Tuning a nanobody against a Guillardia theta Rab-GAP protein

How does a protein grip a surface where oily side chains sit among acids and amides? Covering the oily ones is favorable, but each buried polar group gives up water and needs a new partner. That is the problem at this largely helical site on the Rab-GAP TBC domain-containing protein from Guillardia theta.

Target sequence: MVRMLLHMPEDKLNLRVAQFVMLFKTIYPEINVALEEEEVEVNEWAVSWLRYLLCRELAPDCLLRLWDTYFAAESPDDGILLHTYICLAILDNLQGTIIELSERSEMLSLLHHLPVMDMDQIITQAQSIRDEVYARNLL

Starting nanobody: EVQLVESGGGLVQAGGSLRLSCAASGSNFRISNMGWYRQAPGKQRVVVASIADAVGPLYSNSVKGRFTISRDNAKNTVYLQMNSLKPEDTAVYYCWLRALIGRSYWGQGTQVTVSS

Computed backbone of the complex, before any changes:
């Protein structure tokens, strides 16, 4: 399962990145403006978040909790479908921090070295975001 | 419709304390992020402190160790305890909150004036 998720075909990855970017800019415009003002491009961090399922960015205990959820899913596709909303929930919780940061290097450091988070809350929030995205037909 | 009610501002001498509160009402959505911003005369509105569901409280460097943010989820209320106040803390303080999906909401602001 992990190998299949990490070896996603490039065209499928490109679709998931495009969907994430569209949702990210729609739901969190204030974060998007803050990053753009410091010339932080989405592809400098979001591609890694989506391609490697946050294995490079999350603290080890947070990663284990997240991937346990993915492994418990009935199919690998259920984990992949939730992952976009996991990334959005993480951004929601970091909104105050990102807006406070005033330099490009600080923003990239944060996005590449995520703080310890309550992953049960992240997972619950991701499910709520997914449900709202579907209810509002944002995809 | 979401309504934010701020209270606790006022005039205080340097070294004193104030406690701001902000209650949110009229919401049928999940509030995920709450915080305080301030705007000093002639300056841009800047973050003071924020609190989210999955991460601990965050503070600007100028207030770390002096200010404490907290929340009461049952009351949809966020608090800012401001200790060791300085004249440079003089500003209009705005309550801010964000729905998990959608937009941010702002209070009308409460004036805090710290005299020397």

Every structure and every gain or loss in binding here is computed, with no measurement to confirm it. Residues are numbered sequentially along each chain, not by an antibody scheme. Substitutions are always in the nanobody, whose binding loops are CDR1, CDR2 and CDR3. Each mutant is built from and compared with the incumbent, the best design so far.

1. Q: In CDR2, Asp53 hydrogen-bonds to the target's Asn93 and Gln125, Val55 rests against its Asn93 and Met117, and Leu58 against its Thr97. Are D53S, V55I and L58Q predicted to make the nanobody stickier? A: Yes, stickier, and this mutant becomes the incumbent. Ser53 drops the Gln125 bond and Gln58 only grazes Thr97, but Ile55 also reaches target Leu94. That extra nonpolar contact may help, though the three effects cannot be separated.

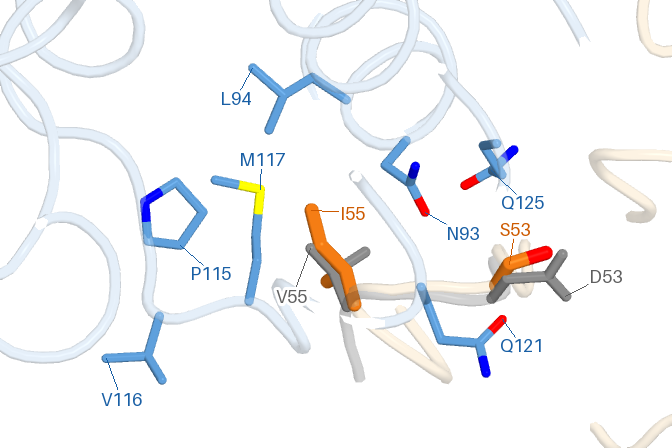
V55I and D53S near target Asn93, Leu94, Met117 and Gln125, with old side chains gray, new ones orange and target residues blue. Only one of the repeated predictions is pictured each time, with dashes for its possible hydrogen bonds; a bond that most other predictions lack is treated as absent in the text.

2. Q: In CDR3, Arg98 forms a salt bridge with the target's Asp92, bonds to its Ile27 backbone and leans on its Tyr28. Leu100 touches target Ser128 and Ile129. How is modelled binding affected by R98F and L100I? A: Very negatively. No reliable binding arrangement emerges, plausibly because phenylalanine supplies neither arginine's charge nor its hydrogen bonds.

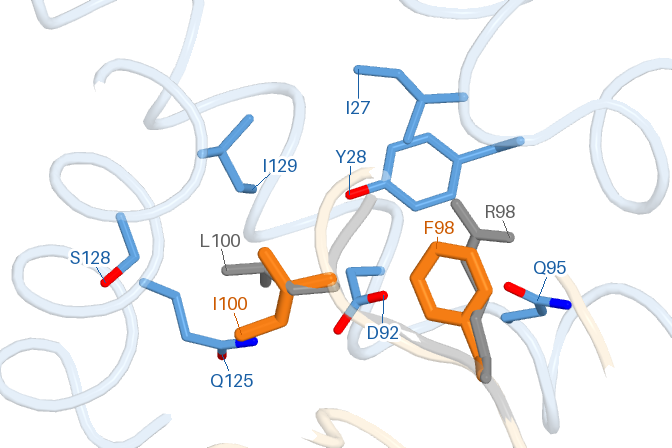
R98F and L100I overlaid on the incumbent's pose, near target Tyr28, Asp92 and Ile129.

3. Q: Ser53 bonds through its backbone to target Asn93, and Leu100 lies against target Ser128 and Ile129. Is the S53F, L100Y mutant a stronger predicted binder than the incumbent? A: No, far weaker. Phe53 keeps the bond and adds contact with target Gln125, while Tyr100 loses Ile129. Giving up that hydrophobic contact may hurt, but the contacts hardly explain so large a drop.

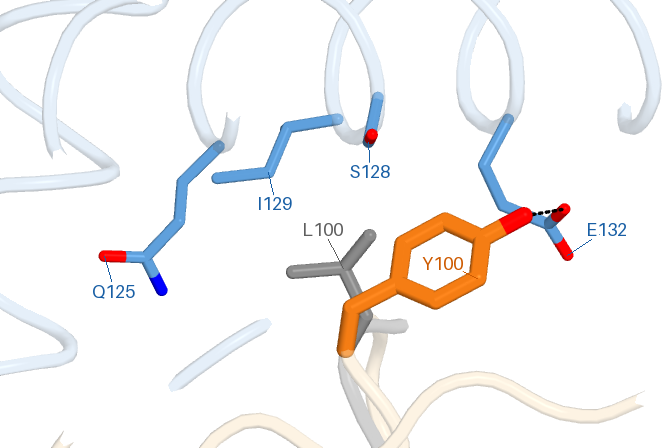
L100Y beside target Ser128, Ile129 and Glu132.

4. Q: Ser32 in CDR1 bonds to target Asp92. In CDR2, Ala54 nestles against target Asp118 and Ile122, its backbone bonded to target Asn93 and Asp118, while Tyr59 brushes target Glu100. Do S32I, A54H and Y59H weaken computed binding? A: Yes, greatly. The complex cannot be modelled with confidence. Isoleucine lacks serine's hydroxyl, and histidine may not fit alanine's space.

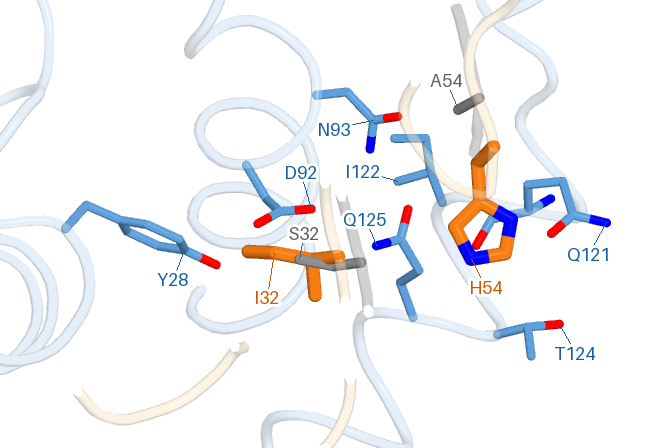
A54H and S32I overlaid on the incumbent's pose, near target Asp92, Asn93 and Ile122.

5. Q: Met34 in CDR1 has no lasting target contact, whereas Ala54 sits against target Asp118 and Ile122. Are M34V and A54G expected to compromise binding? A: Yes, severely, leaving the nanobody's placement uncertain. Glycine removes a methyl group and adds flexibility, which could loosen the backbone bonds made here.

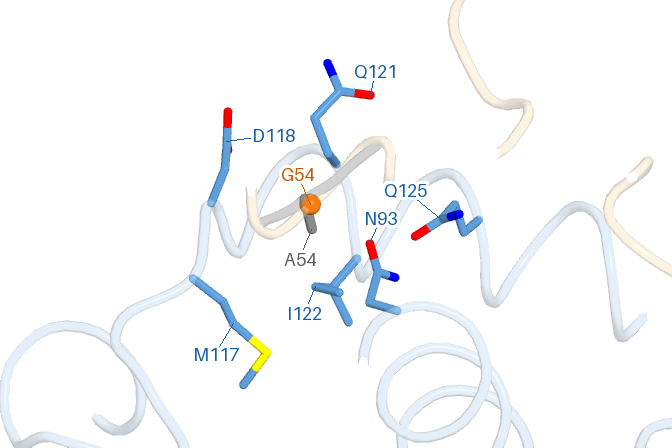
A54G among target Asn93, Asp118 and Ile122.

6. Q: Ala54 adjoins target Asp118 and Ile122, and Ile101 in CDR3 lies among target Ile27, Ile129, Glu132 and Arg136. Do A54H and I101Y make the modelled nanobody stickier? A: No, much less sticky. There is no dependable structure to inspect. A54H recurs from mutant 4, suggesting crowding at 54, although tyrosine may contribute.

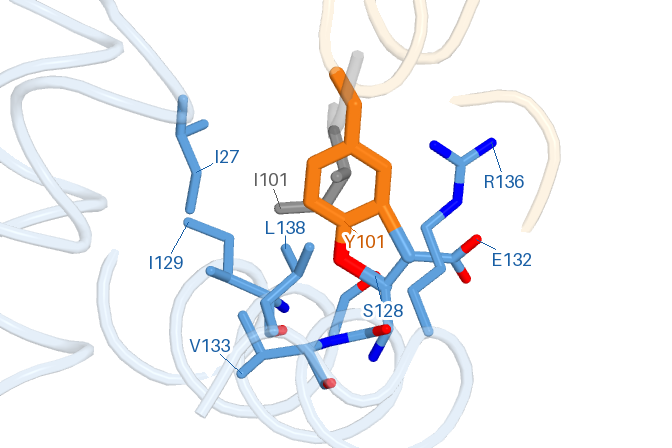
I101Y among target Ile27, Ile129, Glu132 and Arg136.

7. Q: Gln58 skims target Thr97, and Ser104 in CDR3 hydrogen-bonds to target Glu30. How is predicted binding affected by Q58Y and S104D? A: Negatively, by a wide margin, and the new contacts are uncertain. Aspartate might repel the like-charged Glu30, or tyrosine might be too bulky at 58.

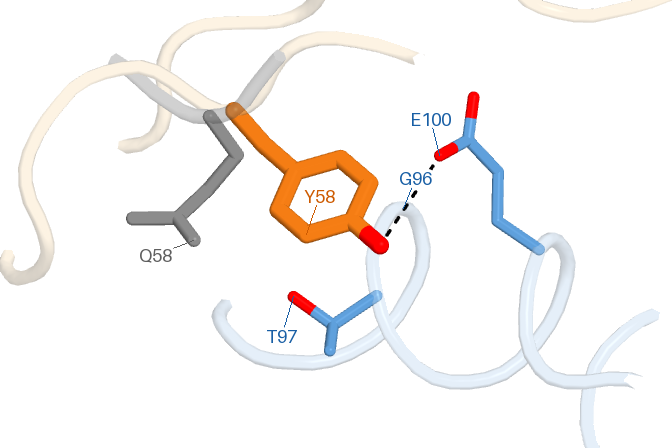
Q58Y near target Gly96, Thr97 and Glu100.

8. Q: The backbones of Ser53 and Ala54 hold target Asn93, while Leu100 meets target Ser128 and Ile129. Is the S53R, A54L, L100I mutant computed to bind more strongly than the incumbent? A: No, far more weakly, with no convincing docked arrangement. Leucine may overfill the space at 54, though either companion could share the blame.

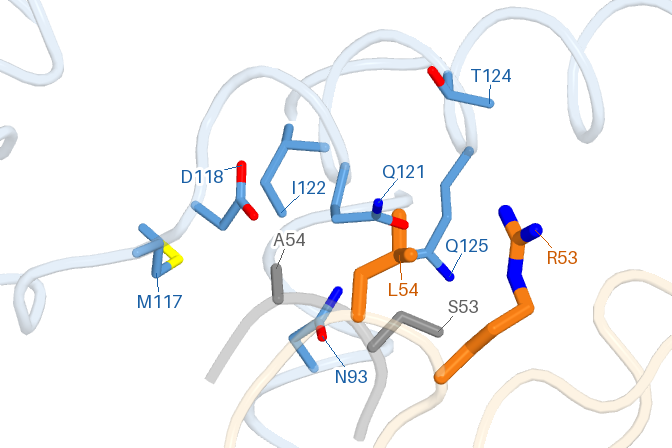
A54L and S53R overlaid on the incumbent's pose, near target Asn93, Asp118 and Gln125.

9. Q: In CDR3, Trp96 rests on target Gln95, Ile101 contacts the patch around target Ile129, and Ser104 bonds to target Glu30. Do W96Y, I101F and S104F make a weaker predicted binder? A: Yes, weaker. Tyr96 loses steady contact and Phe104 cannot keep the hydrogen bond, while Phe101 trades Ile129 for target Val133 and Leu138. The losses apparently outweigh the gains, which include new links from Arg98 to Glu30 and Gln95.

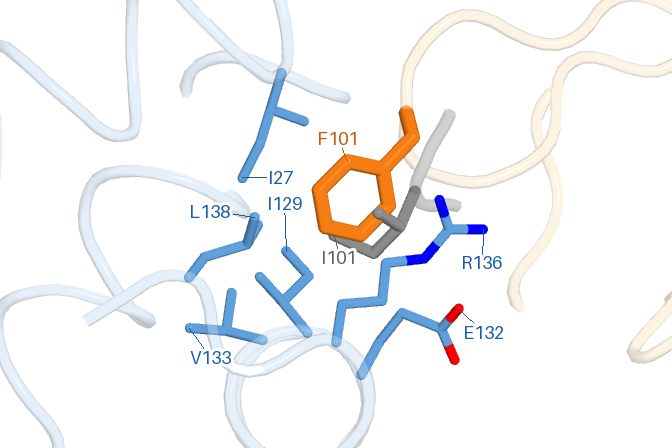
I101F beside target Ile129, Val133 and Leu138.

10. Q: Arg98 pairs with target Asp92, Leu100 touches target Ile129, and Ser104 bonds to target Glu30. Do R98Y, L100V and S104L compromise modelled binding? A: Yes, badly. No trustworthy complex results, perhaps because two target acids lose their polar partners at once.

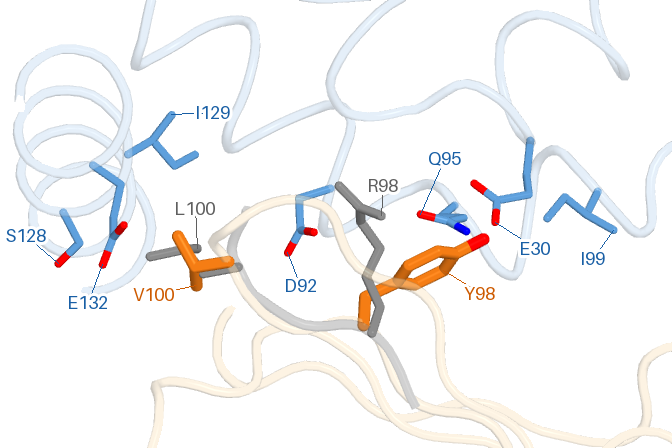
R98Y and L100V overlaid on the incumbent's pose, near target Glu30, Asp92 and Ile129.

11. Q: Ser53 bonds to target Asn93, Arg98 pairs with target Asp92, and Gly102 in CDR3 grazes target Ile27 and Arg136. Are S53H, R98L and G102D predicted to make the nanobody stickier? A: No, far less sticky. Its position on the target is unresolved. Another large drop accompanies the removal of Arg98, suggesting that its charge and hydrogen bonding matter.

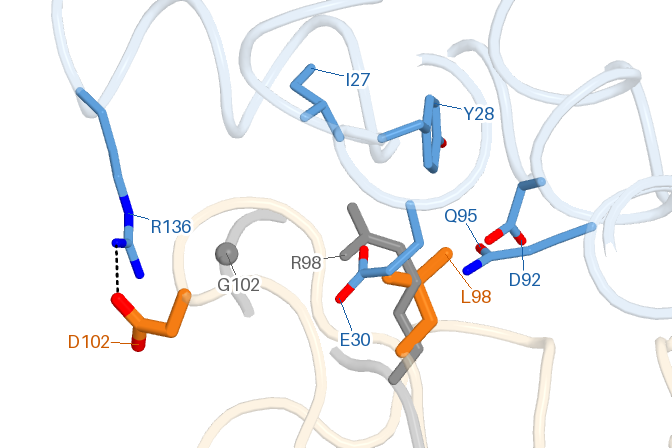
R98L and G102D near target Ile27, Asp92 and Arg136.

12. Q: Asn33 in CDR1 hydrogen-bonds to both backbone and side chain of target Asp92, and Trp96 lies on target Gln95. How is computed binding affected by N33H and W96H? A: Negatively. His33 makes only glancing contacts and His96 no steady ones. Histidine probably reproduces neither asparagine's bonding geometry nor tryptophan's broad face.

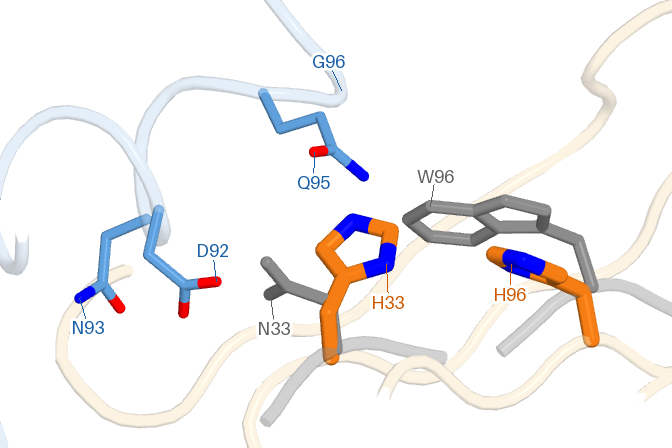
N33H and W96H near target Asp92, Gln95 and Gly96.

13. Q: Ser53 bonds to target Asn93, Ile55 touches target Asn93, Leu94 and Met117, and Ile101 occupies the patch around target Ile129. Is the S53L, I55V, I101F mutant a stronger predicted binder? A: No, about equivalent, so the incumbent stays. Leu53 gains target Gln121 and Gln125, Val55 loses Leu94, and Phe101 adds target Val133 and Leu138 while keeping Ile129. Gains and losses may cancel.

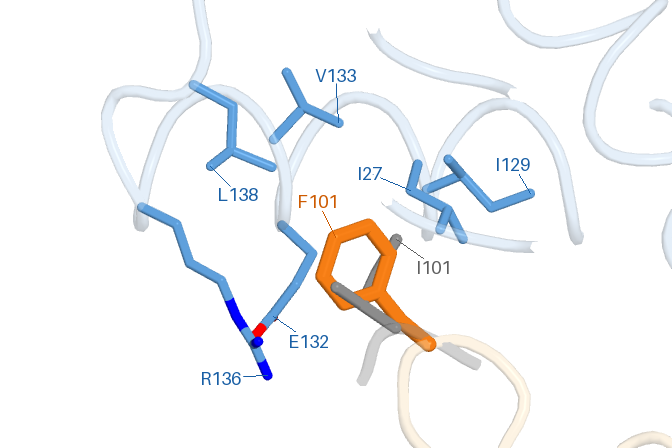
I101F among target Ile27, Ile129, Val133 and Leu138.

14. Q: Neither Phe29 in CDR1 nor Arg103 in CDR3 steadily touches the target. Do F29S and R103P make a weaker modelled binder? A: No, a stronger one, and both carry forward. The new residues make no steady contact either, so contacts do not explain the gain. Proline might stiffen CDR3 in a useful shape.

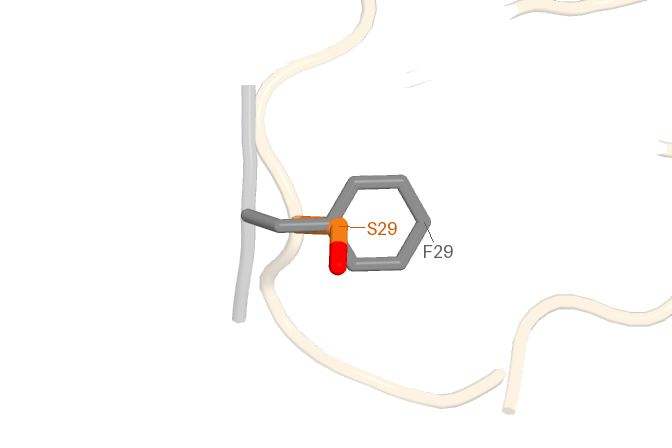
F29S, with no target residue close enough to be drawn.

15. Q: Gly102 brushes target Arg136, and Ser104 bonds to target Glu30. Are G102M and S104N expected to compromise binding? A: No, binding is about the same, and the incumbent stays. Met102 still only skims Arg136, while Asn104 bonds to Glu30 and target Gln95. Losses elsewhere, including Arg98's salt bridge to target Asp92, may offset the added bond.

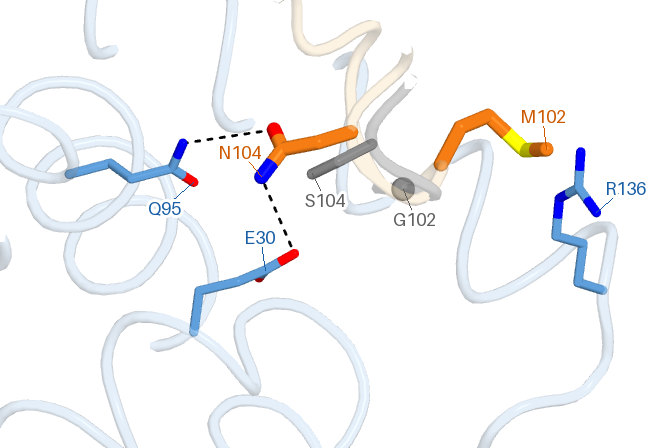
S104N and G102M near target Glu30, Gln95 and Arg136.

16. Q: Ser53 bonds to target Asn93, Trp96 rests on target Gln95, and Ile101 contacts target Ile27, Ile129, Glu132 and Arg136. Do S53D, W96Y and I101G make the modelled nanobody stickier? A: No, less sticky. Asp53 bonds to target Gln125 and Tyr96 to Gln95, but Gly101 offers only a backbone bond to Arg136. The new hydrogen bonds probably cannot repay the lost packing.

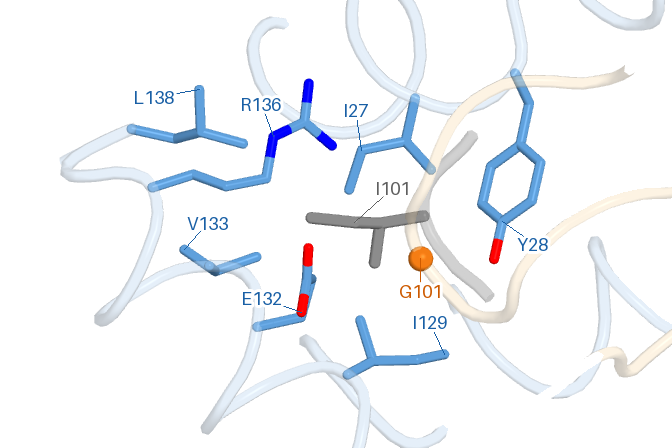
I101G beside target Ile27, Ile129, Glu132 and Arg136.

17. Q: Met34 has no steady target contact, and Ser53 has its backbone bond to target Asn93. How is predicted binding affected by M34V and S53P? A: Positively, giving a new incumbent. Val34 still lacks steady contact. Pro53 gives up the bond but settles against target Gln121 and Gln125, and it may preshape CDR2. Neither substitution is isolated, but Val34's presence here points to A54G as mutant 5's likelier problem.

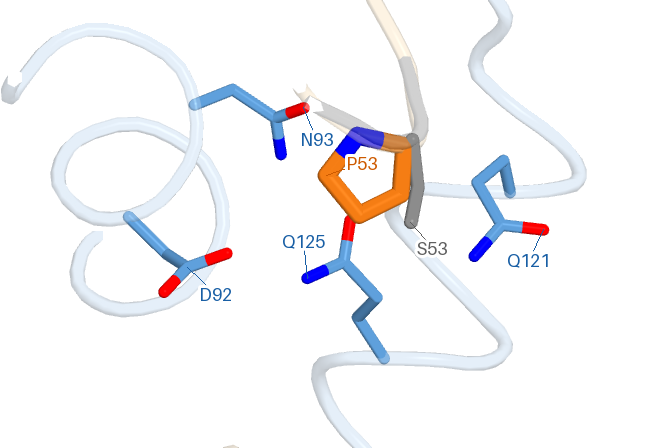
S53P near target Asn93, Gln121 and Gln125.

18. Q: Ser32 bonds to target Asp92, Ile55 touches target Asn93 and Met117, and Leu100 meets target Ser128 and Ile129. Is the S32K, I55N, L100N mutant a stronger computed binder than the incumbent? A: No, far weaker. Lys32 makes no steady contact despite the nearby acid. Both asparagines keep their neighbors, with Asn55 bonding to the Asn93 backbone and Asn100 to Ser128. Burying amides beside oily residues may cost more than those bonds return.

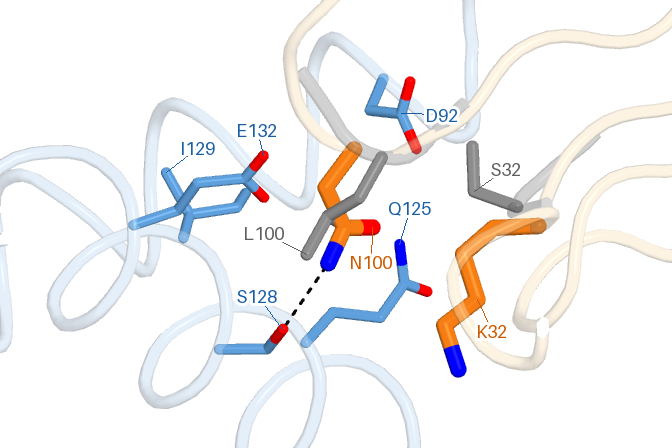
L100N and S32K near target Asp92, Ser128 and Ile129.

The best design overall is mutant 17, which is predicted to bind far better than the starting nanobody and has a confidently modelled interface. It carries F29S, M34V, D53P (by way of serine), V55I, L58Q and R103P.

Final sequence: EVQLVESGGGLVQAGGSLRLSCAASGSNSRISNVGWYRQAPGKQRVVVASIAPAIGPQYSNSVKGRFTISRDNAKNTVYLQMNSLKPEDTAVYYCWLRALIGPSYWGQGTQVTVSS

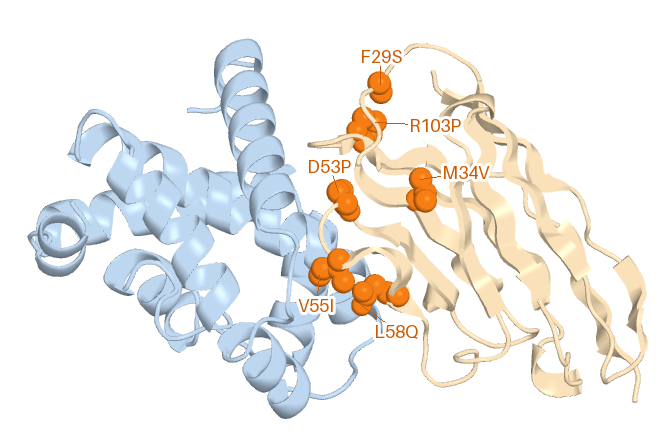
The final complex, with the target pale blue, the nanobody pale orange and side chains that differ from the start as orange spheres.

So what does this target want? Every mutant combines substitutions, so lessons about single positions are inferences. For the polar part of the site, the predictions favor Arg98 near the target's Glu30 and Asp92, small hydrogen-bonding Ser32 and Asn33 facing that same aspartate, and broad Trp96 against target Gln95.

Elsewhere they favor close nonpolar packing: little Ala54 against target Asp118 and Ile122, Ile55 on target Met117, and Leu100 and Ile101 around target Ile129. Proline appears to suit nanobody position 53, and phenylalanine seems tolerable at 101. Residues without steady contacts deserve attention too, as the Ser29 and Pro103 pair shows.

The predictions disfavor replacing the nanobody's Arg98 or Trp96, making its Ala54 larger or smaller, putting bulk at 32 or 33, and stripping the side chain from 101. Trading hydrophobic side chains for extra hydrogen bonds also looks like a poor bargain here.